Designing a minibinder for an Actinomycetota cupin domain

A tryptophan on a helix marks the binding site of this target, a cupin domain from Actinomycetota. Neighbouring strands add phenylalanines, a histidine and acidic side chains.

The target sequence is: MTEILDLSRTYLHLNESGAEQLPVDDQFWERVISGALPLPGWLVAVFEFPEADDGEQGDSEMHPLGDEVHLCLSGAMSAVLEYDTGTKVIDFAAGEACQVPRGTWHRLVARQPSRIVSFTFGTGTEHRAAG

The starting minibinder, 81 residues long, is: RRRLTYDDREIMAFLDALADRLERALRRGDDDDVDDLTPEEAEILAEIAKNAHELNYQNNRRLIRVLRLLHKLRERRRRRR

This is the structural model for those sequences.
């Protein structure tokens, strides 16, 4: 059956045989984190940046077992990549995508109101405060 | 219609403060009680988590970090039993 989805409210989990719909309206993240909802494949989601980031530091993430891709649907985005030797900033805008290799600490920053589609292979994801 | 009763800045301040406190508890190893949340903190966090789809990206990431920190603290307590 063909369906229309709002990917900001219902994520997709891509596995070998298709896509599973995952509503984001119960304790979704708690279930993912505890393992009650296993996600061995790719998670596809839309995220909003309703305003430019105002210079506050955001948290950084690292996906040890898979890459992450962010497609900018609208606006202007930056990926801040954090290495032992320093940071690198990669700008991307509507129609462009940023691929973050596995094992790379990073955060996403909006330079103006933006929307993205994220494709995350998130098994083993770690978080830390930026900076 | 937005179900969250807190604005983005209020959510940010709450999640940042909670994450800092939980992270300090993990580093010390002396505050490993499952009830690290006050009843008020638990109620607010539950409202935020139940309506995660309304969060902006940065607050979504803050929520995930808080939930991971809580999970680690709760797993540490479970292993010590």

Every structure and binding effect here is computed rather than measured. Each variant makes replacements in the binder and is compared with the parent, the best design so far. At the start, most contacts come from the binder's third helix.

What does Tyr57Val do in that helix? It is predicted to weaken binding greatly. The tyrosine lies against target Phe47, Phe49 and Leu108, and its backbone hydrogen-bonds to that of target Glu48. The variant yields no reliable bound structure, but valine is probably too small to cover this hydrophobic patch.

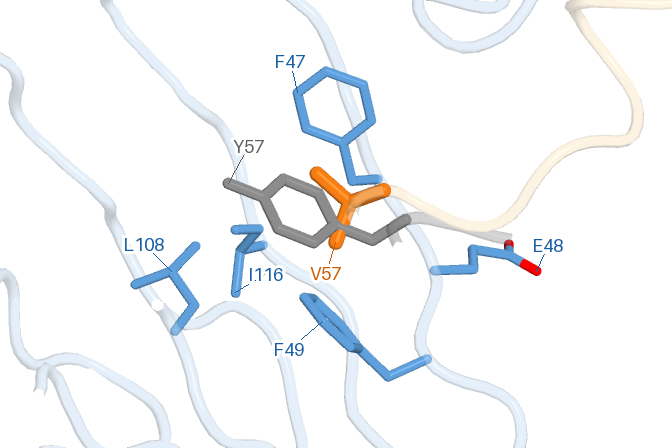
Tyr57Val is shown with the old side chain gray, the new one orange, and target residues including Phe47, Phe49 and Leu108 blue. Each close-up shows one of several predicted models, with close polar atoms joined by dashes; the discussion ignores those that don't recur across predictions.

How does Tyr57Gln fare? The predicted effect is strongly negative, and the binder cannot be placed with confidence. Glutamine reaches farther than valine, but its polar amide is presumably a poor substitute for a ring against the target's phenylalanines.

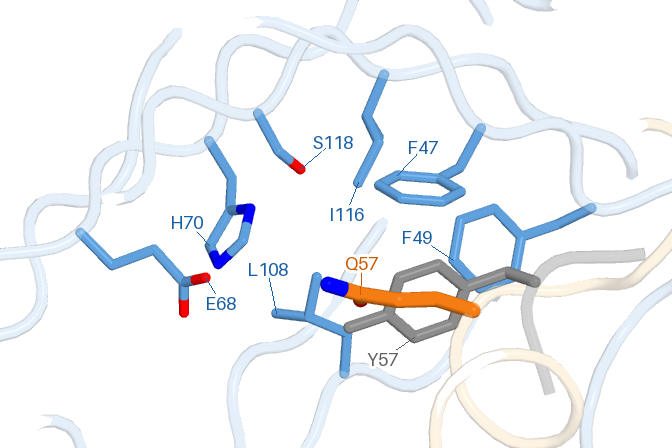
Tyr57Gln appears with target Phe47, Phe49, Leu108 and Ile116.

What follows from Arg61Pro, a turn along the helix? Binding is predicted to weaken sharply. Binder Arg61 forms a salt bridge with target Glu61, whereas the variant has no dependable pose. Proline lacks the charge and tends to break helices, and either could be responsible.

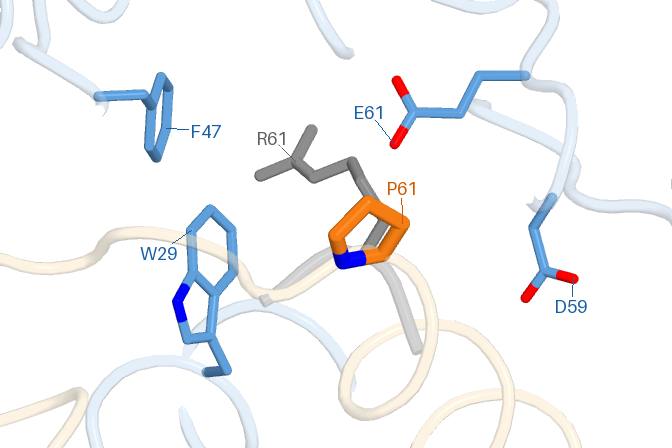
Arg61Pro is laid onto the parent's pose beside target Trp29, Phe47, Asp59 and Glu61.

What about Arg65His, another turn along? It is predicted to weaken binding. The arginine touches target His127 and Ala129 and makes a salt bridge with target Asp59; the shorter, mostly neutral histidine keeps only His127. The binder shifts, bringing its Leu37, Leu45 and Ala46 against target Trp29 but losing contact with target Pro50 and hydrogen bonds to target Glu48 and Asp53. The charge pair may help position the helix.

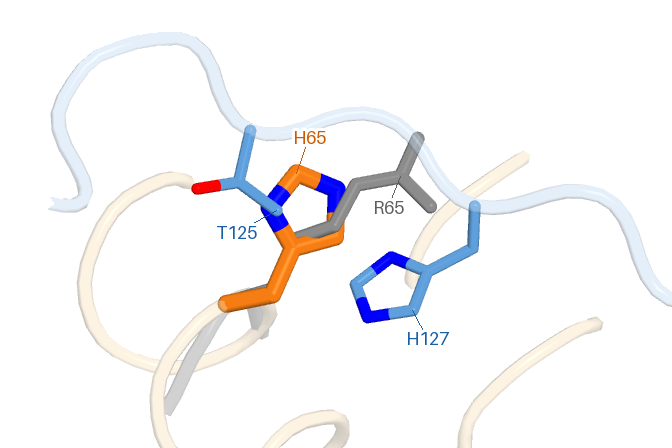
Arg65His is shown near target Thr125 and His127, with the parent laid onto the new pose.

How does Tyr57Lys compare with the parent? Its predicted effect is large and negative. No credible complex emerges, plausibly because a flexible, charged side chain is ill suited to the greasy surface that tyrosine covers.

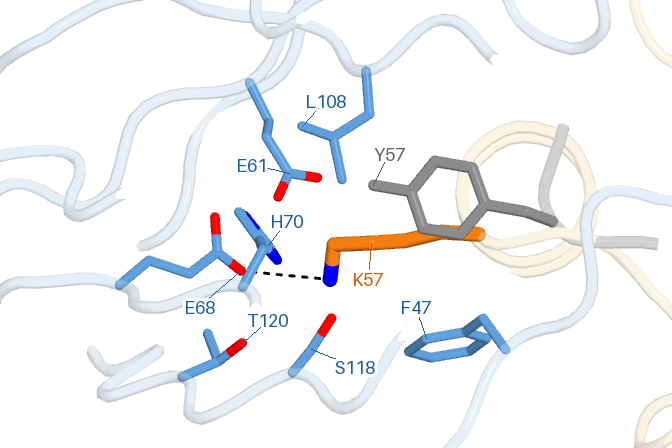
Tyr57Lys is drawn with target Phe47, Glu61, Glu68 and Leu108.

What happens when Gln58Arg and Ile64Ala are combined in the third helix? They are predicted to weaken binding severely. Binder Gln58 hydrogen-bonds to target Asp53 and the backbone of target Leu108, while binder Ile64 rests on target Trp29 and His127. The variant's placement is uncertain. Arginine may fit poorly and alanine may leave a gap, but their effects cannot be separated.

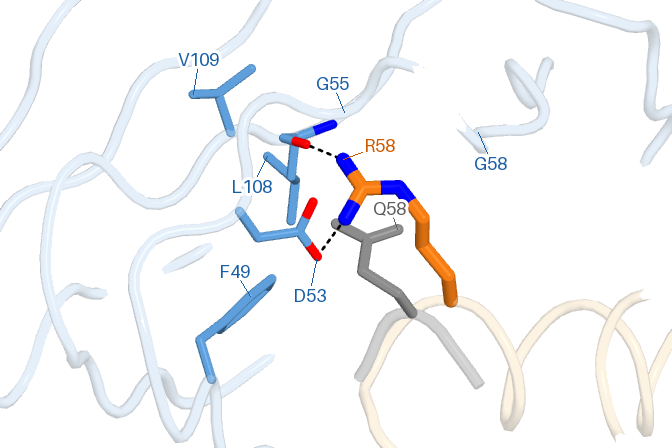
Gln58Arg appears among target Phe49, Asp53 and Leu108.

What does Asn56Ser do in the loop before the third helix? It is predicted to strengthen binding, and this variant becomes the parent. Both side chains sit against target Pro50, so the contacts do not explain the gain. The smaller serine may suit the turn into the helix.

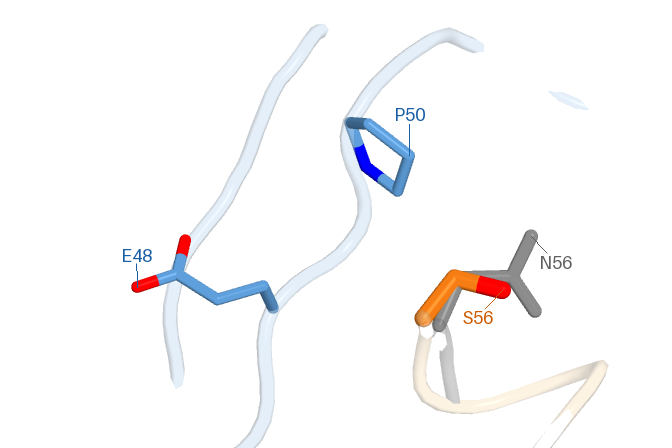
Asn56Ser is shown beside target Glu48 and Pro50.

How does Leu67Asn, farther down the third helix, affect the design? Predicted binding is essentially unchanged, so leucine stays. Leucine touches target Trp29 and Ile33, and the polar asparagine only Trp29. New contacts from binder Ala49 to target Asp26 and binder Asn60 to target Phe47 may offset the loss.

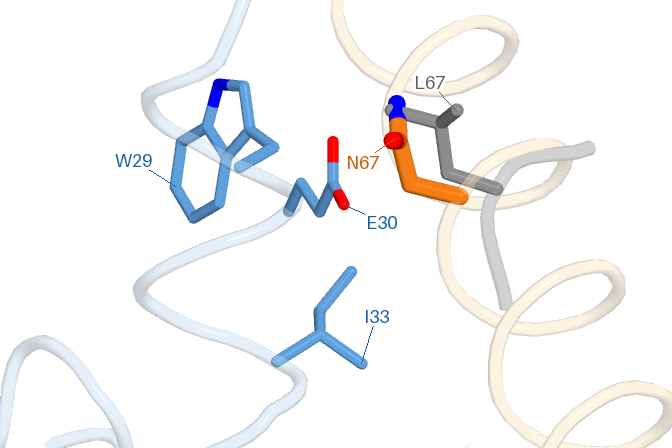
Leu67Asn is drawn with target Trp29, Glu30 and Ile33.

What comes of pairing Tyr57Val with Arg68Leu? The predicted effect is strongly negative, with no trustworthy pose. Besides the tyrosine ring, the third helix gives up an arginine that meets target Ile33 and His127 and, in this parent, pairs with the charge of target Asp59. Tyr57Val alone is already very damaging, so this says little about Arg68Leu.

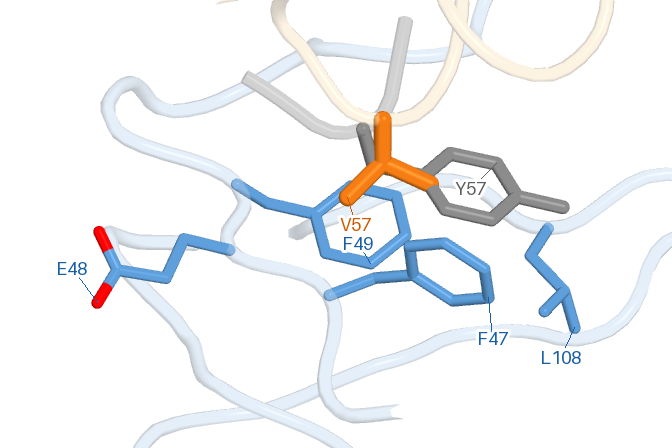
Tyr57Val appears with target Phe47, Glu48, Phe49 and Leu108.

What does the charge reversal Arg62Asp do in the same helix? Binding is predicted to weaken greatly. The arginine only grazes target Gln57, but aspartate puts a negative charge near target Asp59, which probably repels it. Binder Gln58 also loses its hydrogen bond to target Asp53, and binder His71 leaves target Ser34.

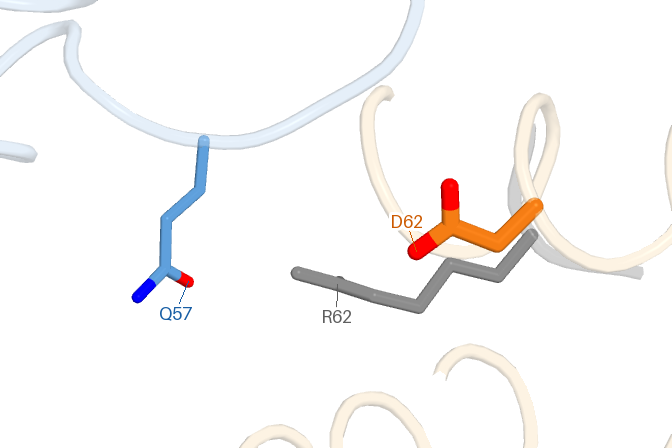
Arg62Asp is shown next to target Gln57.

How does Gln58His fare? The predicted effect is positive, and the replacement is carried forward. Histidine keeps the hydrogen bond to target Asp53, drops the one to the backbone of target Leu108, and nestles against target Phe49, Asp53 and Gln57. Binder Asn60 also reaches target Phe47. A ring that both packs and hydrogen-bonds seems to suit this partly aromatic, partly polar spot.

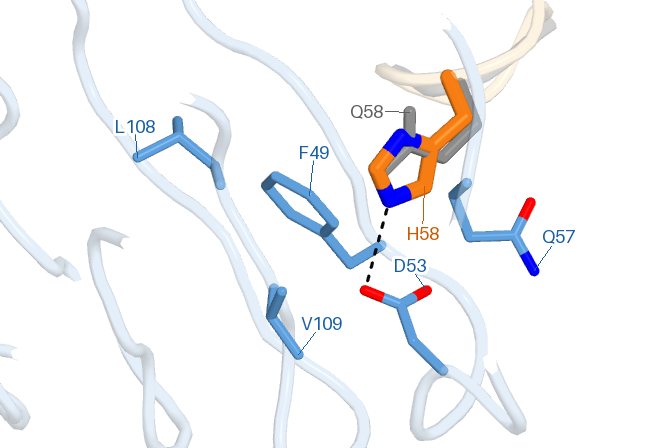
Gln58His is drawn among target Phe49, Asp53, Gln57 and Leu108.

What about Ala52Ser in the second helix together with Arg61Lys in the third? The pair is predicted to strengthen binding, and both join the parent. Serine, like alanine, merely brushes target Val24, and lysine preserves the salt bridge with target Glu61. Binder Ala49 now meets target Asp26, and binder His53 meets target Ser8. The binder may seat more snugly, but neither replacement can be credited alone.

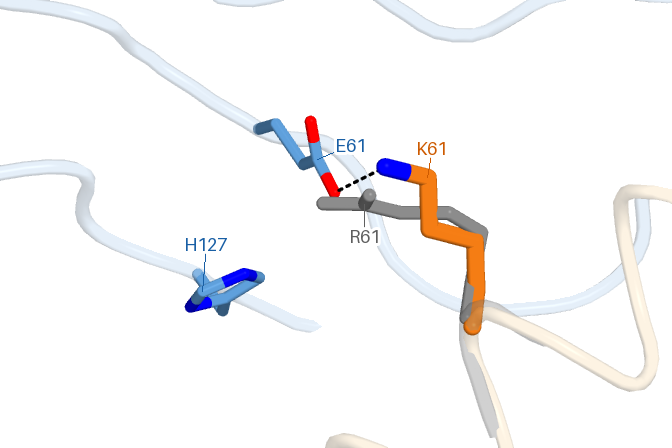
Arg61Lys appears beside target Glu61 and His127.

What is the effect of Leu70Met in the third helix? Predicted binding stays about level, and the parent is retained. Neither hydrophobic side chain makes a lasting contact with the target.

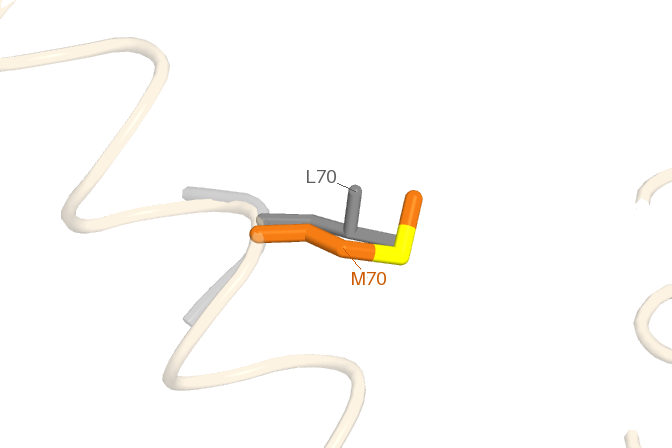
Leu70Met is shown with no target residue close enough to draw.

How do Tyr57Arg and His58Lys act together? They are predicted to weaken binding by a wide margin. Arginine keeps the contacts with target Phe47, Glu48 and Phe49 and adds a salt bridge to target Glu61, but loses target Leu108 and Ile116. Lysine abandons histidine's hold on target Phe49 and Asp53, only skimming target Asp54 and Gly55, and peripheral contacts rearrange. The new charge pair apparently cannot make up for losing both rings.

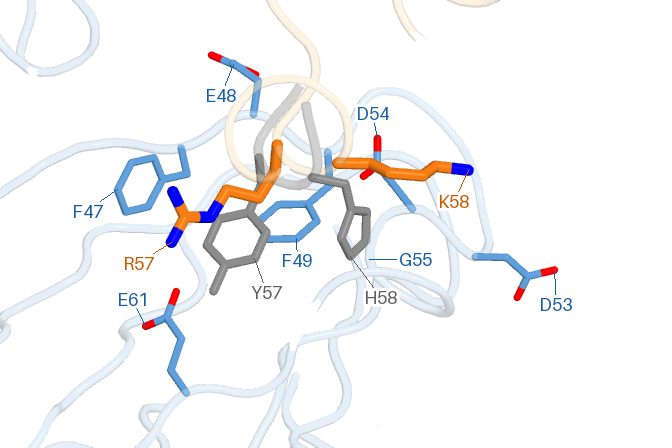
Tyr57Arg and His58Lys are drawn with target Phe47, Phe49, Asp53 and Glu61.

What does Asp35Pro do in a binder loop? The predicted effect is roughly neutral, and the replacement is not kept. Neither residue steadily touches the target, and loops often accept proline more readily than helices do.

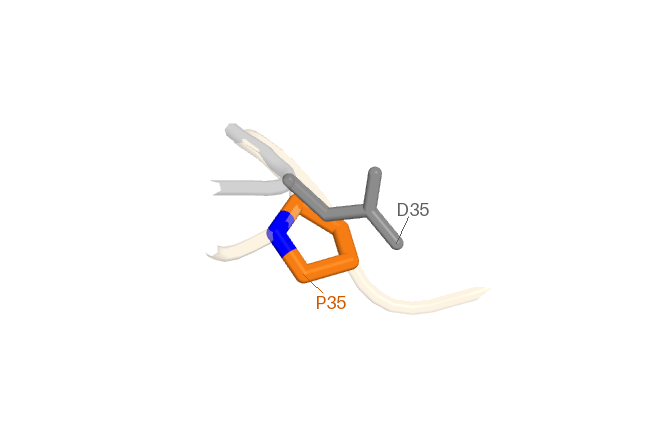
Asp35Pro appears with no target residue near enough to show.

What results from Asn60Gln with Lys61Phe in the third helix? Binding is predicted to weaken. Glutamine keeps asparagine's contact with target Phe47 and adds a hydrogen bond to target Tyr11. Phenylalanine touches target Phe47 and Glu61 but cannot form lysine's salt bridge, and contacts with target Ser8, Asp26 and Ile116 disappear elsewhere. The missing charge is a plausible cause, although neither replacement is tested alone.

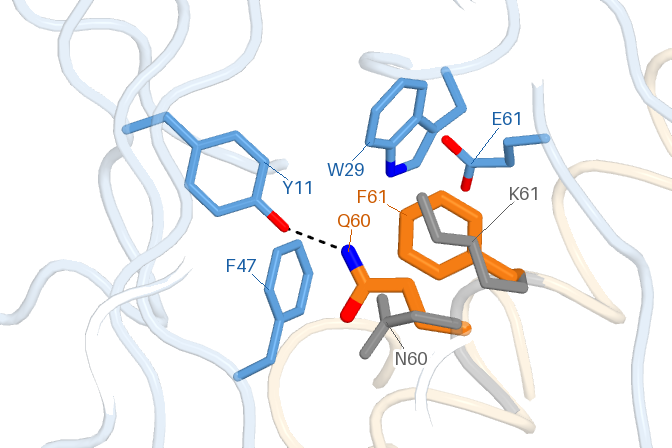
Asn60Gln and Lys61Phe are shown with target Tyr11, Trp29, Phe47 and Glu61.

The best design overall carries Ala52Ser, Asn56Ser, Gln58His and Arg61Lys. Together they are predicted to strengthen binding greatly over the start, with a confidently modelled interface.

Its sequence is: RRRLTYDDREIMAFLDALADRLERALRRGDDDDVDDLTPEEAEILAEIAKNSHELSYHNNKRLIRVLRLLHKLRERRRRRR

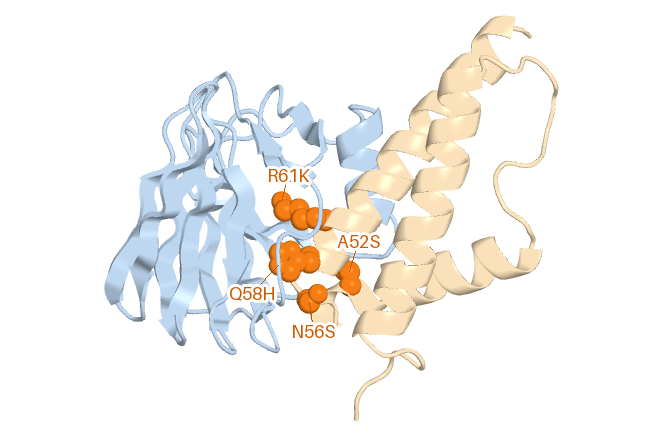
The whole final complex has the target pale blue, the binder pale orange, and side chains that differ from the start as orange spheres.

The predictions favor a helix that combines aromatic packing with well-placed positive charges. Binder position 57 wants tyrosine over target Phe47, Phe49, Leu108 and Ile116, with its backbone bonded to target Glu48. Histidine is preferred at binder position 58, against target Phe49 and Asp53, and serine at binder position 56, beside target Pro50. Lysine or arginine at binder position 61 pairs with target Glu61, and binder Arg65 with target Asp59. Binder Ile64, Arg68 and His71 extend the interface across target Trp29, Ile33, Ser34 and His127, while binder His53 hydrogen-bonds to target Arg9, though no variant isolates their contributions.

The predictions disfavor small or flexible polar substitutes for binder Tyr57, proline at binder position 61, loss of the salt bridges to target Glu61 and Asp59, and a negative charge at binder position 62, close to the target's acidic surface.